Scientist: The target is a DUF2750 domain-containing protein from Flavobacteriaceae: MKVFYTNYATDKGIDSENAIEIDTQSVVDIFLDLVDSEDSFLGLVDENNNVIQFSNEENQWLLDIPNPPNFKNMQAYLKDTECLNLIVEILNKNKIKTNMKLYEVNIMEETLSEVLERKG

The starting nanobody, numbered sequentially along its chain, is: QVQLQESGGGLVQAGGSLRLSCAASGNISDIYLMGWYRQAPGKEREFVAAIDRYGVTYYADSVKGRFTISRDNAKNTVYLQMNSLKPEDTAVYYCASFAKEYWGQGTQVTVSS

Folding the sequences together gives this model.
């Protein structure tokens, strides 16, 4: 499983086009530094080039599964601990999969918060 | 509020290249998806290319392989490198943030045969 990230607080990162394999503990350490870093993000890339990516939106994380060239992404909001647990699970199983409820979002037209407001 | 300003348009011969820039006021790191539409006279605006905050890119079939979108968060700028230009690429090109619908003023690209 390859990782990419940007930490805007430290200006450290690995560009998504240059994602690399690193050990699970190193990924955990990177994620923990991102918790205090607004707008920072981390992504995981499997051997089939499937991507799951997470951005820090202050009091929550945005989980995002892109599907280019389609604009219909699967998304959810996560707490810090839910995000870390999912990242560790994905790395341990070497598989991008979750039982978490995800919402389809047309990223050209709407946001996840707008989708959730329609359903609530 | 985000303001977007395009530059880099102009007149170019078919087969040539241009690079469009879109400078943003404010930090684009928190803007999820940015990119480009274009509109030719008498036609509706059409999607050209987009890039998300993570670097994932999207292209219209008509430009795939010829155009490249990129994003430089340090410079608050999105770029569109247009290669192998054709007369049918002639249009006003608009930078946009999607979903939140901020739009630039547009920059004219004219490709002569």
């Amino acid at each position: 499983m390859k990782v990419f990230y940007t930490n805007y607080a430290t200006d450290k990162g690995i560009d998504s086009e240059n994602a690399i394999e690193i050990d699970t503990q190193s990924v955990v350490d990177i994620f923990l530094d991102l918790v205090d870093s607004e707008d920072s993000f981390l992504g995981l890339v499997d051997e089939n080039n499937n991507v799951i990516q997470f951005s820090n939106e202050e009091n929550q994380w945005l989980l995002d599964i892109p599907n280019p060239p389609n604009f219909k992404n699967m998304q959810a909001y996560l707490k810090d601990t839910e995000c870390l647990n999912l990242i560790v699970e994905i790395l341990n199983k070497n598989k991008i999969k979750t039982n978490m409820k995800l919402y389809e979002v047309n990223i050209m037209e709407e946001t996840l918060s707008e989708v959730l407001e329609r359903k609530g | 509020q985000v303001q977007l300003q395009e530059s880099g348009g102009g007149l170019v011969q078919a087969g040539g290249s241009l690079r469009l820039s879109c400078a943003a006021s404010g930090n684009i790191s928190d803007i999820y998806l940015m990119g480009w539409y274009r509109q030719a006279p008498g036609k509706e605006r059409e999607f050209v290319a987009a890039i998300d905050r993570y670097g994932v890119t999207y292209y219209a079939d008509s430009v795939k392989g010829r155009f490249t979108i990129s994003r430089d968060n340090a410079k608050n700028t999105v770029y569109l490198q247009m290669n192998s230009l054709k007369p049918e690429d002639t249009a006003v090109y608009y930078c946009a943030s999607f979903a939140k619908e901020y739009w630039g003023q547009g920059t004219q690209v004219t490709v002569s045969s």

Colleague: Every structure and binding effect we discuss is computed rather than measured.

Scientist: What does D52S+Y54W+Y58T do in CDR2?

Colleague: It is predicted to bind far worse. Originally, binder D52 hydrogen-bonds to target Q53, binder Y54 lies against target F4, F41, Q53 and S55, and binder Y58 covers target P68 through F71 and I107. The variant has no reliable pose, so the loss can't be traced to one mutation.

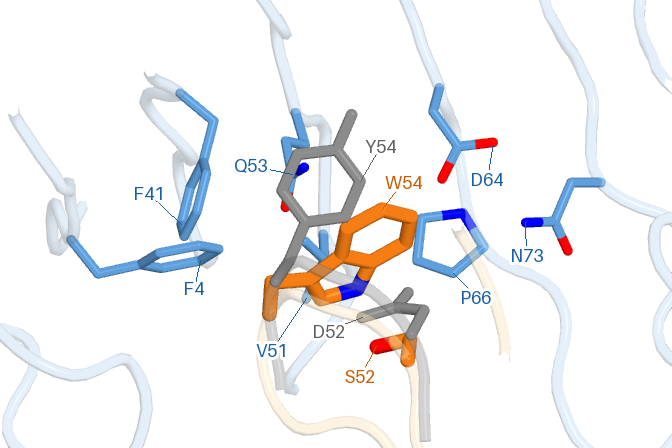
Y54W and D52S near target F4, F41, Q53 and D64, with old side chains gray, new ones orange and target residues blue. In every panel, a dashed line is a polar contact in that particular model; only those that persist from model to model count as bonds in the text.

Scientist: And Y54F alone?

Colleague: Predicted binding is about the same. Phenylalanine still packs against target F41, Q53 and S55 and adds F54, while losing the F4 contact and the hydrogen bonds to S16 and S55. That suggests the ring matters more than the hydroxyl. The starting design stays.

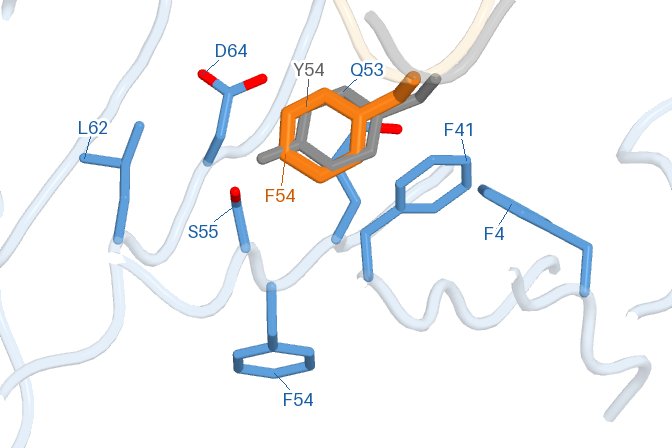
Y54F among target F4, F41, Q53, F54 and S55.

Scientist: What about D30S in CDR1?

Colleague: This mutation is predicted to strengthen binding. Binder D30 sits close to target D39, one negative charge beside another. Neutral serine only grazes D39, so the gain probably comes from relieving repulsion. This becomes the best design so far.

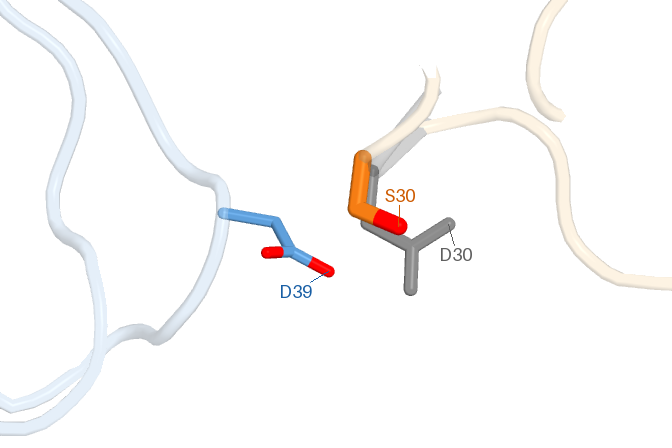
D30S beside target D39.

Scientist: Building on that, how does Y32T+R53T+A99M fare?

Colleague: It is predicted to weaken binding greatly. In CDR1, binder Y32 hydrogen-bonds to target D64 and N73 and packs against I107, whereas threonine makes no lasting contact. Binder R53, in CDR2, gives up salt bridges to target D39 and E57. In CDR3, methionine at 99 reaches target T111, but the backbone hydrogen bond to M108 goes. Any of these losses could contribute.

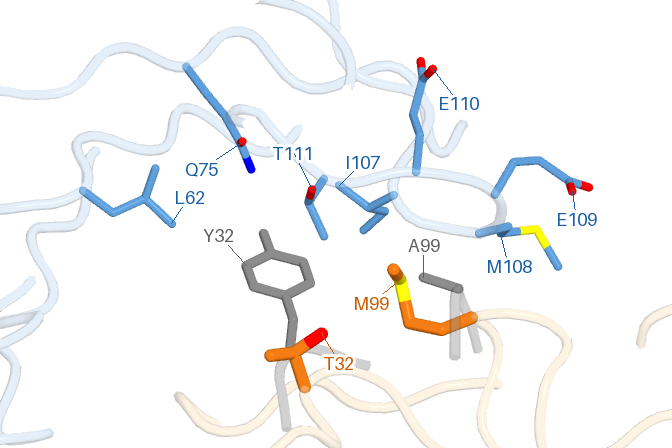
A99M and Y32T with target L62, Q75 and I107 through T111.

Scientist: What happens with S30A+R53L+F98L?

Colleague: Predicted binding is much weaker, and no dependable pose emerges. Binder S30 has little contact to lose, but leucine can't reproduce R53's salt bridges, and CDR3's F98 normally rests on target M108. I suspect the missing charge, though this variant doesn't isolate it.

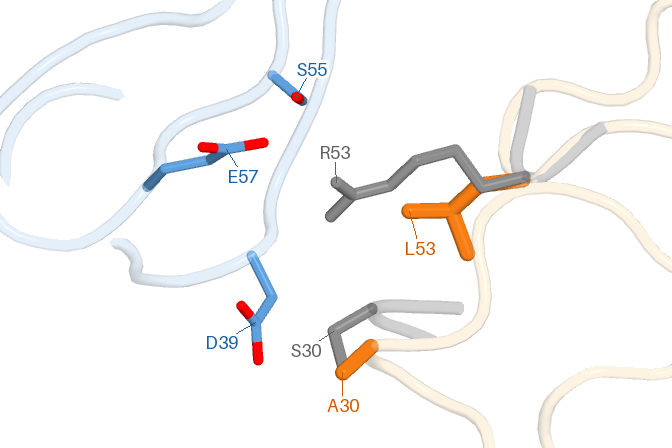
R53L and S30A near target D39, S55 and E57.

Scientist: And R53Q+Y54H+F98L?

Colleague: That is also predicted to bind far worse. Glutamine at binder 53 is polar but uncharged, and it forms neither salt bridge. Histidine at 54 hydrogen-bonds to target Q53 and S55 but loses tyrosine's packing against F4 and D64. Leucine at 98 still meets target M108, so the CDR2 changes look more likely to be responsible.

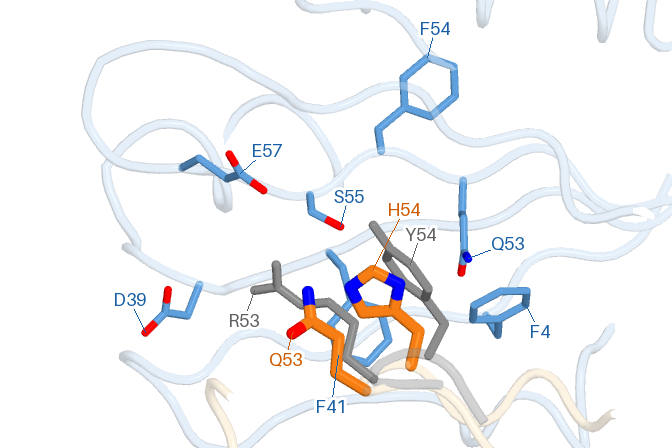
Y54H and R53Q with target F4, D39, F41, Q53, S55 and E57.

Scientist: What does R53T do by itself?

Colleague: Alone, it is predicted to weaken binding sharply, leaving no trustworthy pose. Arginine bridges target D39 and E57 and hydrogen-bonds to S55 and the D39 backbone. Threonine is short and neutral, so I infer that this acidic patch needs a long, positively charged partner.

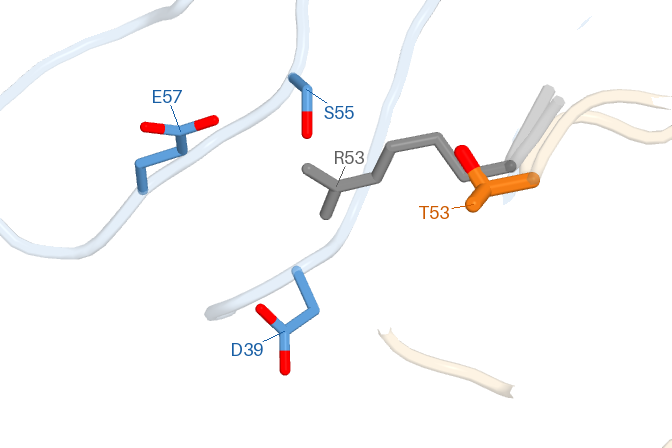
R53T facing target D39, S55 and E57.

Scientist: How about L33P+Y54H+Y58F?

Colleague: The variant is predicted to bind worse. Binder L33, in CDR1, fits against hydrophobic target F71, I107 and M108, while proline just brushes I107. Histidine at 54 again packs less widely, and phenylalanine at 58 keeps target P68 and F71 but trades P69 and I107 for P66. The pose also shifts, which makes the individual effects hard to separate.

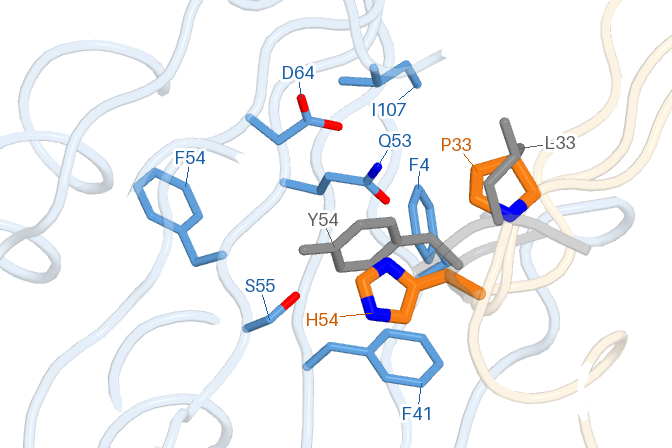
Y54H and L33P with target F4, F41, Q53, S55 and I107.

Scientist: What comes of N27Y+L33M+A99V?

Colleague: Together they are predicted to weaken binding. Binder position 27, in CDR1, has no stable contact either way, and methionine at 33 keeps leucine's partners. Valine at 99 spreads onto target E109 and T111 but loses the backbone bond to M108. Elsewhere, binder S29 loses target Y8 and D39, and binder R53 loses S55. Those lost contacts may outweigh the added packing.

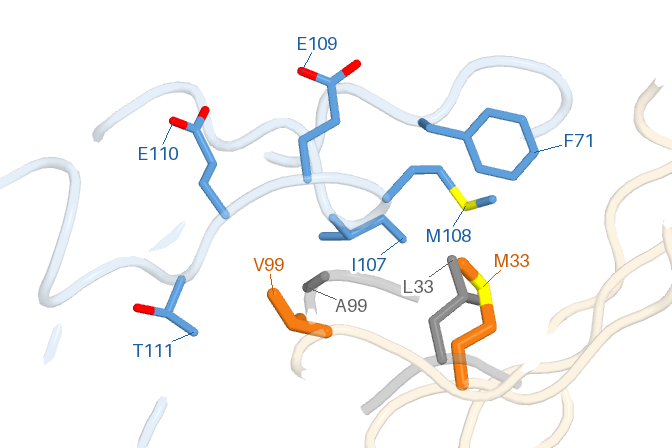
A99V and L33M with target F71 and I107 through T111.

Scientist: And S29D+Y54H+Y58I?

Colleague: They are predicted to weaken binding severely, with no pose to rely on. In the best design so far, CDR1's S29 hydrogen-bonds to target D39, so aspartate could bring repulsion there. Both CDR2 tyrosines are also replaced, so the cause remains open.

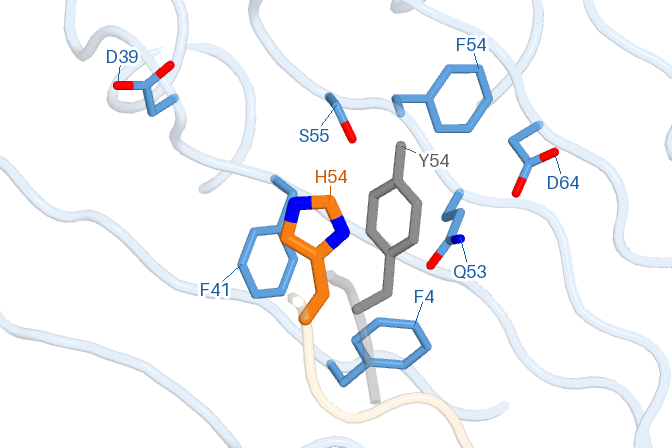
Y54H near target F4, F41, Q53, S55 and D64.

Scientist: What about S30I+D52T+Y58F?

Colleague: This combination is predicted to bind much worse. It adds bulk near target D39, removes a negative charge near target D64, and drops binder Y58's hydroxyl. Binder D52's hydrogen bond to target Q53 may be at stake, but without a credible pose the contacts can't explain the result.

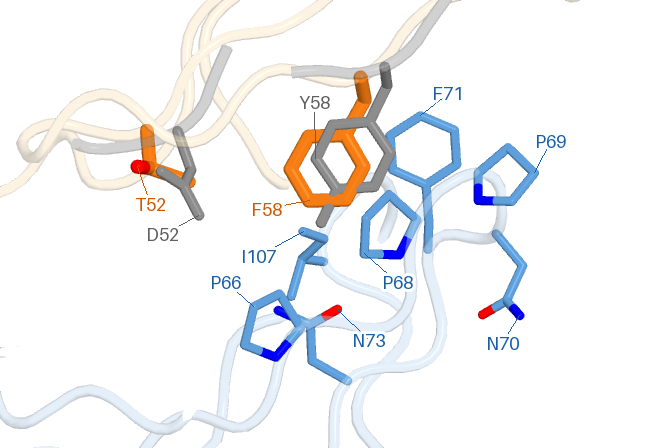
Y58F and D52T with target P66, P68, P69, F71 and I107.

Scientist: How does R53P+Y54V+F98S do?

Colleague: It is predicted to bind far worse and has no convincing pose. Proline removes the charge facing target D39 and E57, while valine and serine remove the rings lying on target F41 and M108, respectively. Several parts of the interface probably suffer at once.

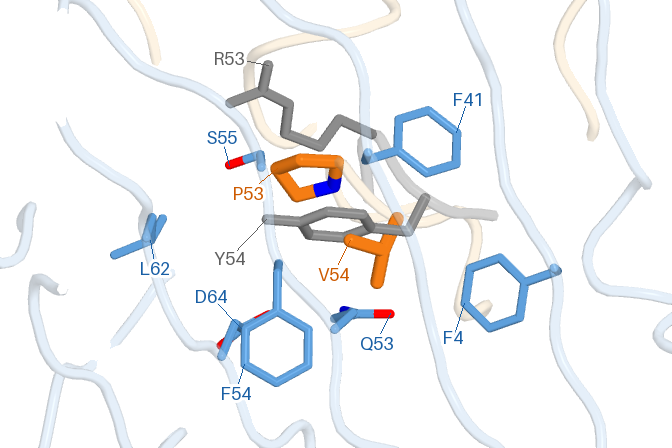
Y54V and R53P near target F4, F41, Q53 and S55, with the variant laid onto the earlier design's pose.

Scientist: What is the effect of Y32F+V56T+E101D?

Colleague: The variant is predicted to bind better. Phenylalanine at binder 32 gives up hydrogen bonds to target D64 and N73, but keeps packing against D64 and I107 and adds L62. Threonine at 56, in CDR2, keeps target P68 and loses P66, while CDR3 position 101 has no consistent contact before or after. The ring may suit its partly hydrophobic surroundings, but no mutation is isolated, and other contacts disappear, including binder D52's bond to target Q53. All three mutations carry forward in the best design so far.

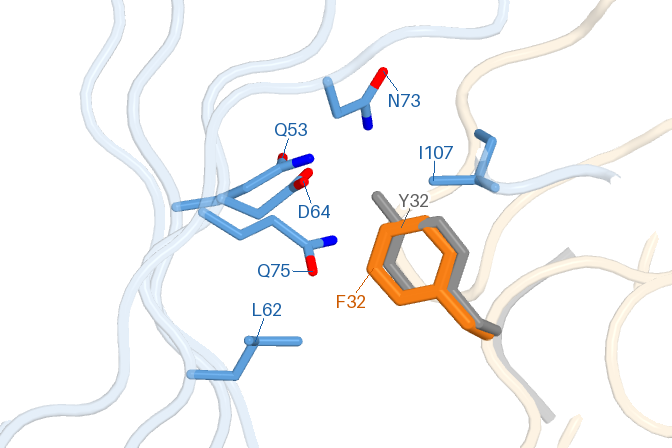
Y32F among target L62, D64, N73 and I107.

Scientist: From there, what does S30N+R53L+Y54D do?

Colleague: It is predicted to weaken binding greatly. The nanobody adopts a different pose, with asparagine at 30 hydrogen-bonding to target T6 and the backbone of Y5, I14 and S16. However, leucine at 53 has no salt bridges, and aspartate at 54 makes no sustained contact. The new bonds apparently don't compensate for losing the CDR2 anchors.

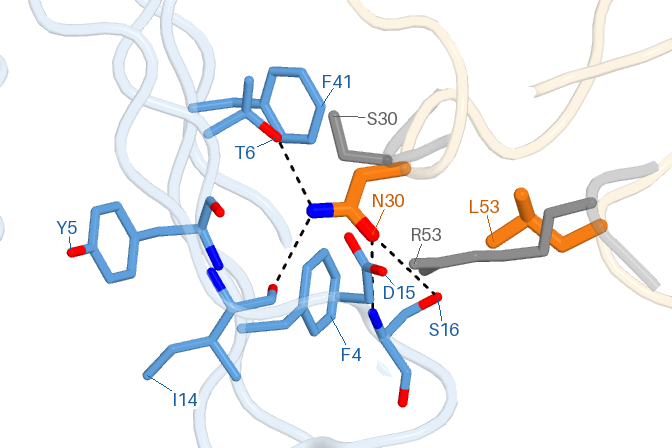
S30N and R53L with target F4, Y5, T6, I14 and S16, with the old binder laid onto the new pose.

Scientist: And R53K+A99P+K100D?

Colleague: This set is predicted to strengthen binding. Lysine at binder 53 loses target D39 but keeps the salt bridge to E57 and the hydrogen bond to S55, consistent with the need for a long, positive side chain. Proline at 99 adds packing against target E109 alongside E110 and may stiffen CDR3. Its neighbor D100 lies near target E114, which should be unfavorable, so the contacts don't fully explain the gain. The set is kept as the best design so far.

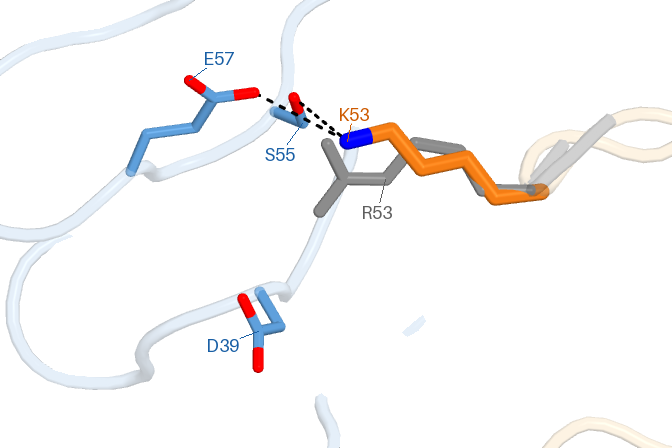
R53K facing target D39, S55 and E57.

Scientist: What about G55L+F98W+D101Y?

Colleague: It is predicted to bind far worse. Leucine at 55, in CDR2, only skims target S16, as glycine does. Tryptophan at 98 still packs against target M108, and tyrosine at 101 adds packing and a hydrogen bond to that residue's backbone. Meanwhile, binder S29, F32 and Y37 lose contacts with target D39, D64 and M108, respectively. Crowding or the loss of a flexible glycine might be responsible, but the contacts don't settle it.

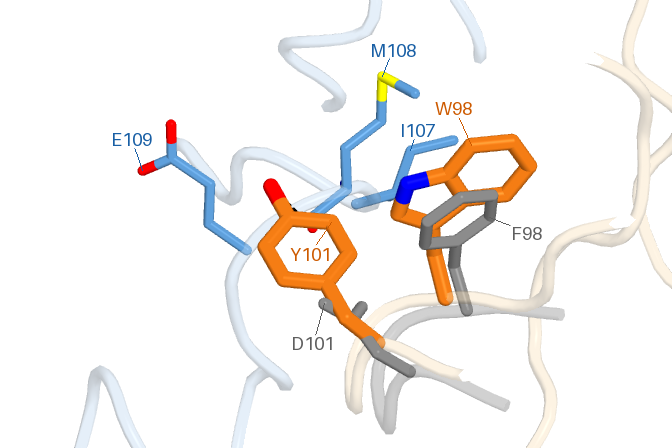
F98W and D101Y beside target I107, M108 and E109.

Scientist: Which design is best overall?

Colleague: The one carrying D30S+Y32F+R53K+V56T+A99P+K100D+E101D. It is predicted to bind far better than the start, with a confidently modelled interface: QVQLQESGGGLVQAGGSLRLSCAASGNISSIFLMGWYRQAPGKEREFVAAIDKYGTTYYADSVKGRFTISRDNAKNTVYLQMNSLKPEDTAVYYCASFPDDYWGQGTQVTVSS

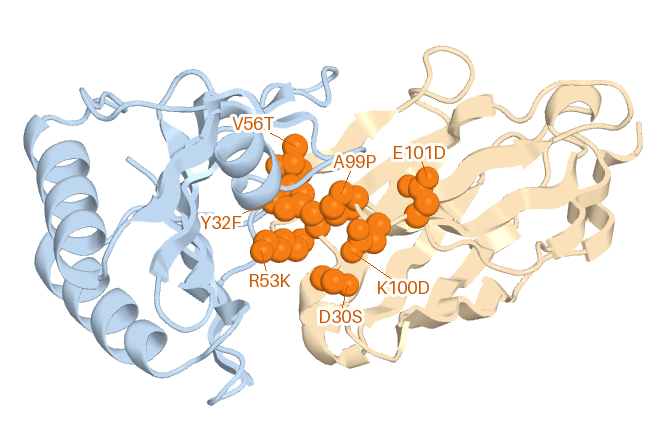
The whole final complex, with the target pale blue, the binder pale orange and side chains that differ from the start as orange spheres.

Scientist: So what does this target want from a binder?

Colleague: The predictions favor a long, positive side chain at binder 53, arginine or lysine, reaching target E57 and S55. They favor an aromatic ring at binder 54 against target F41 and Q53, where tyrosine and phenylalanine fare alike. Near target D39, they favor a small, neutral residue such as serine at binder 30.

Hydrophobic packing supplies much of the rest. Binder F32 meets target I107, binder L33 covers target F71, I107 and M108, and binder Y58 lies on target P68, P69 and F71. Binder F98 and framework Y37 meet target M108, and framework F47 meets target F71. These preferences are less certain, because the positions change only in combinations or not at all.

Above all, the predictions argue against a neutral residue at binder 53 or an acidic one at 30. More tentatively, they discourage shrinking the rings at 32, 54 and 58, or adding bulk for new contacts at the expense of existing ones.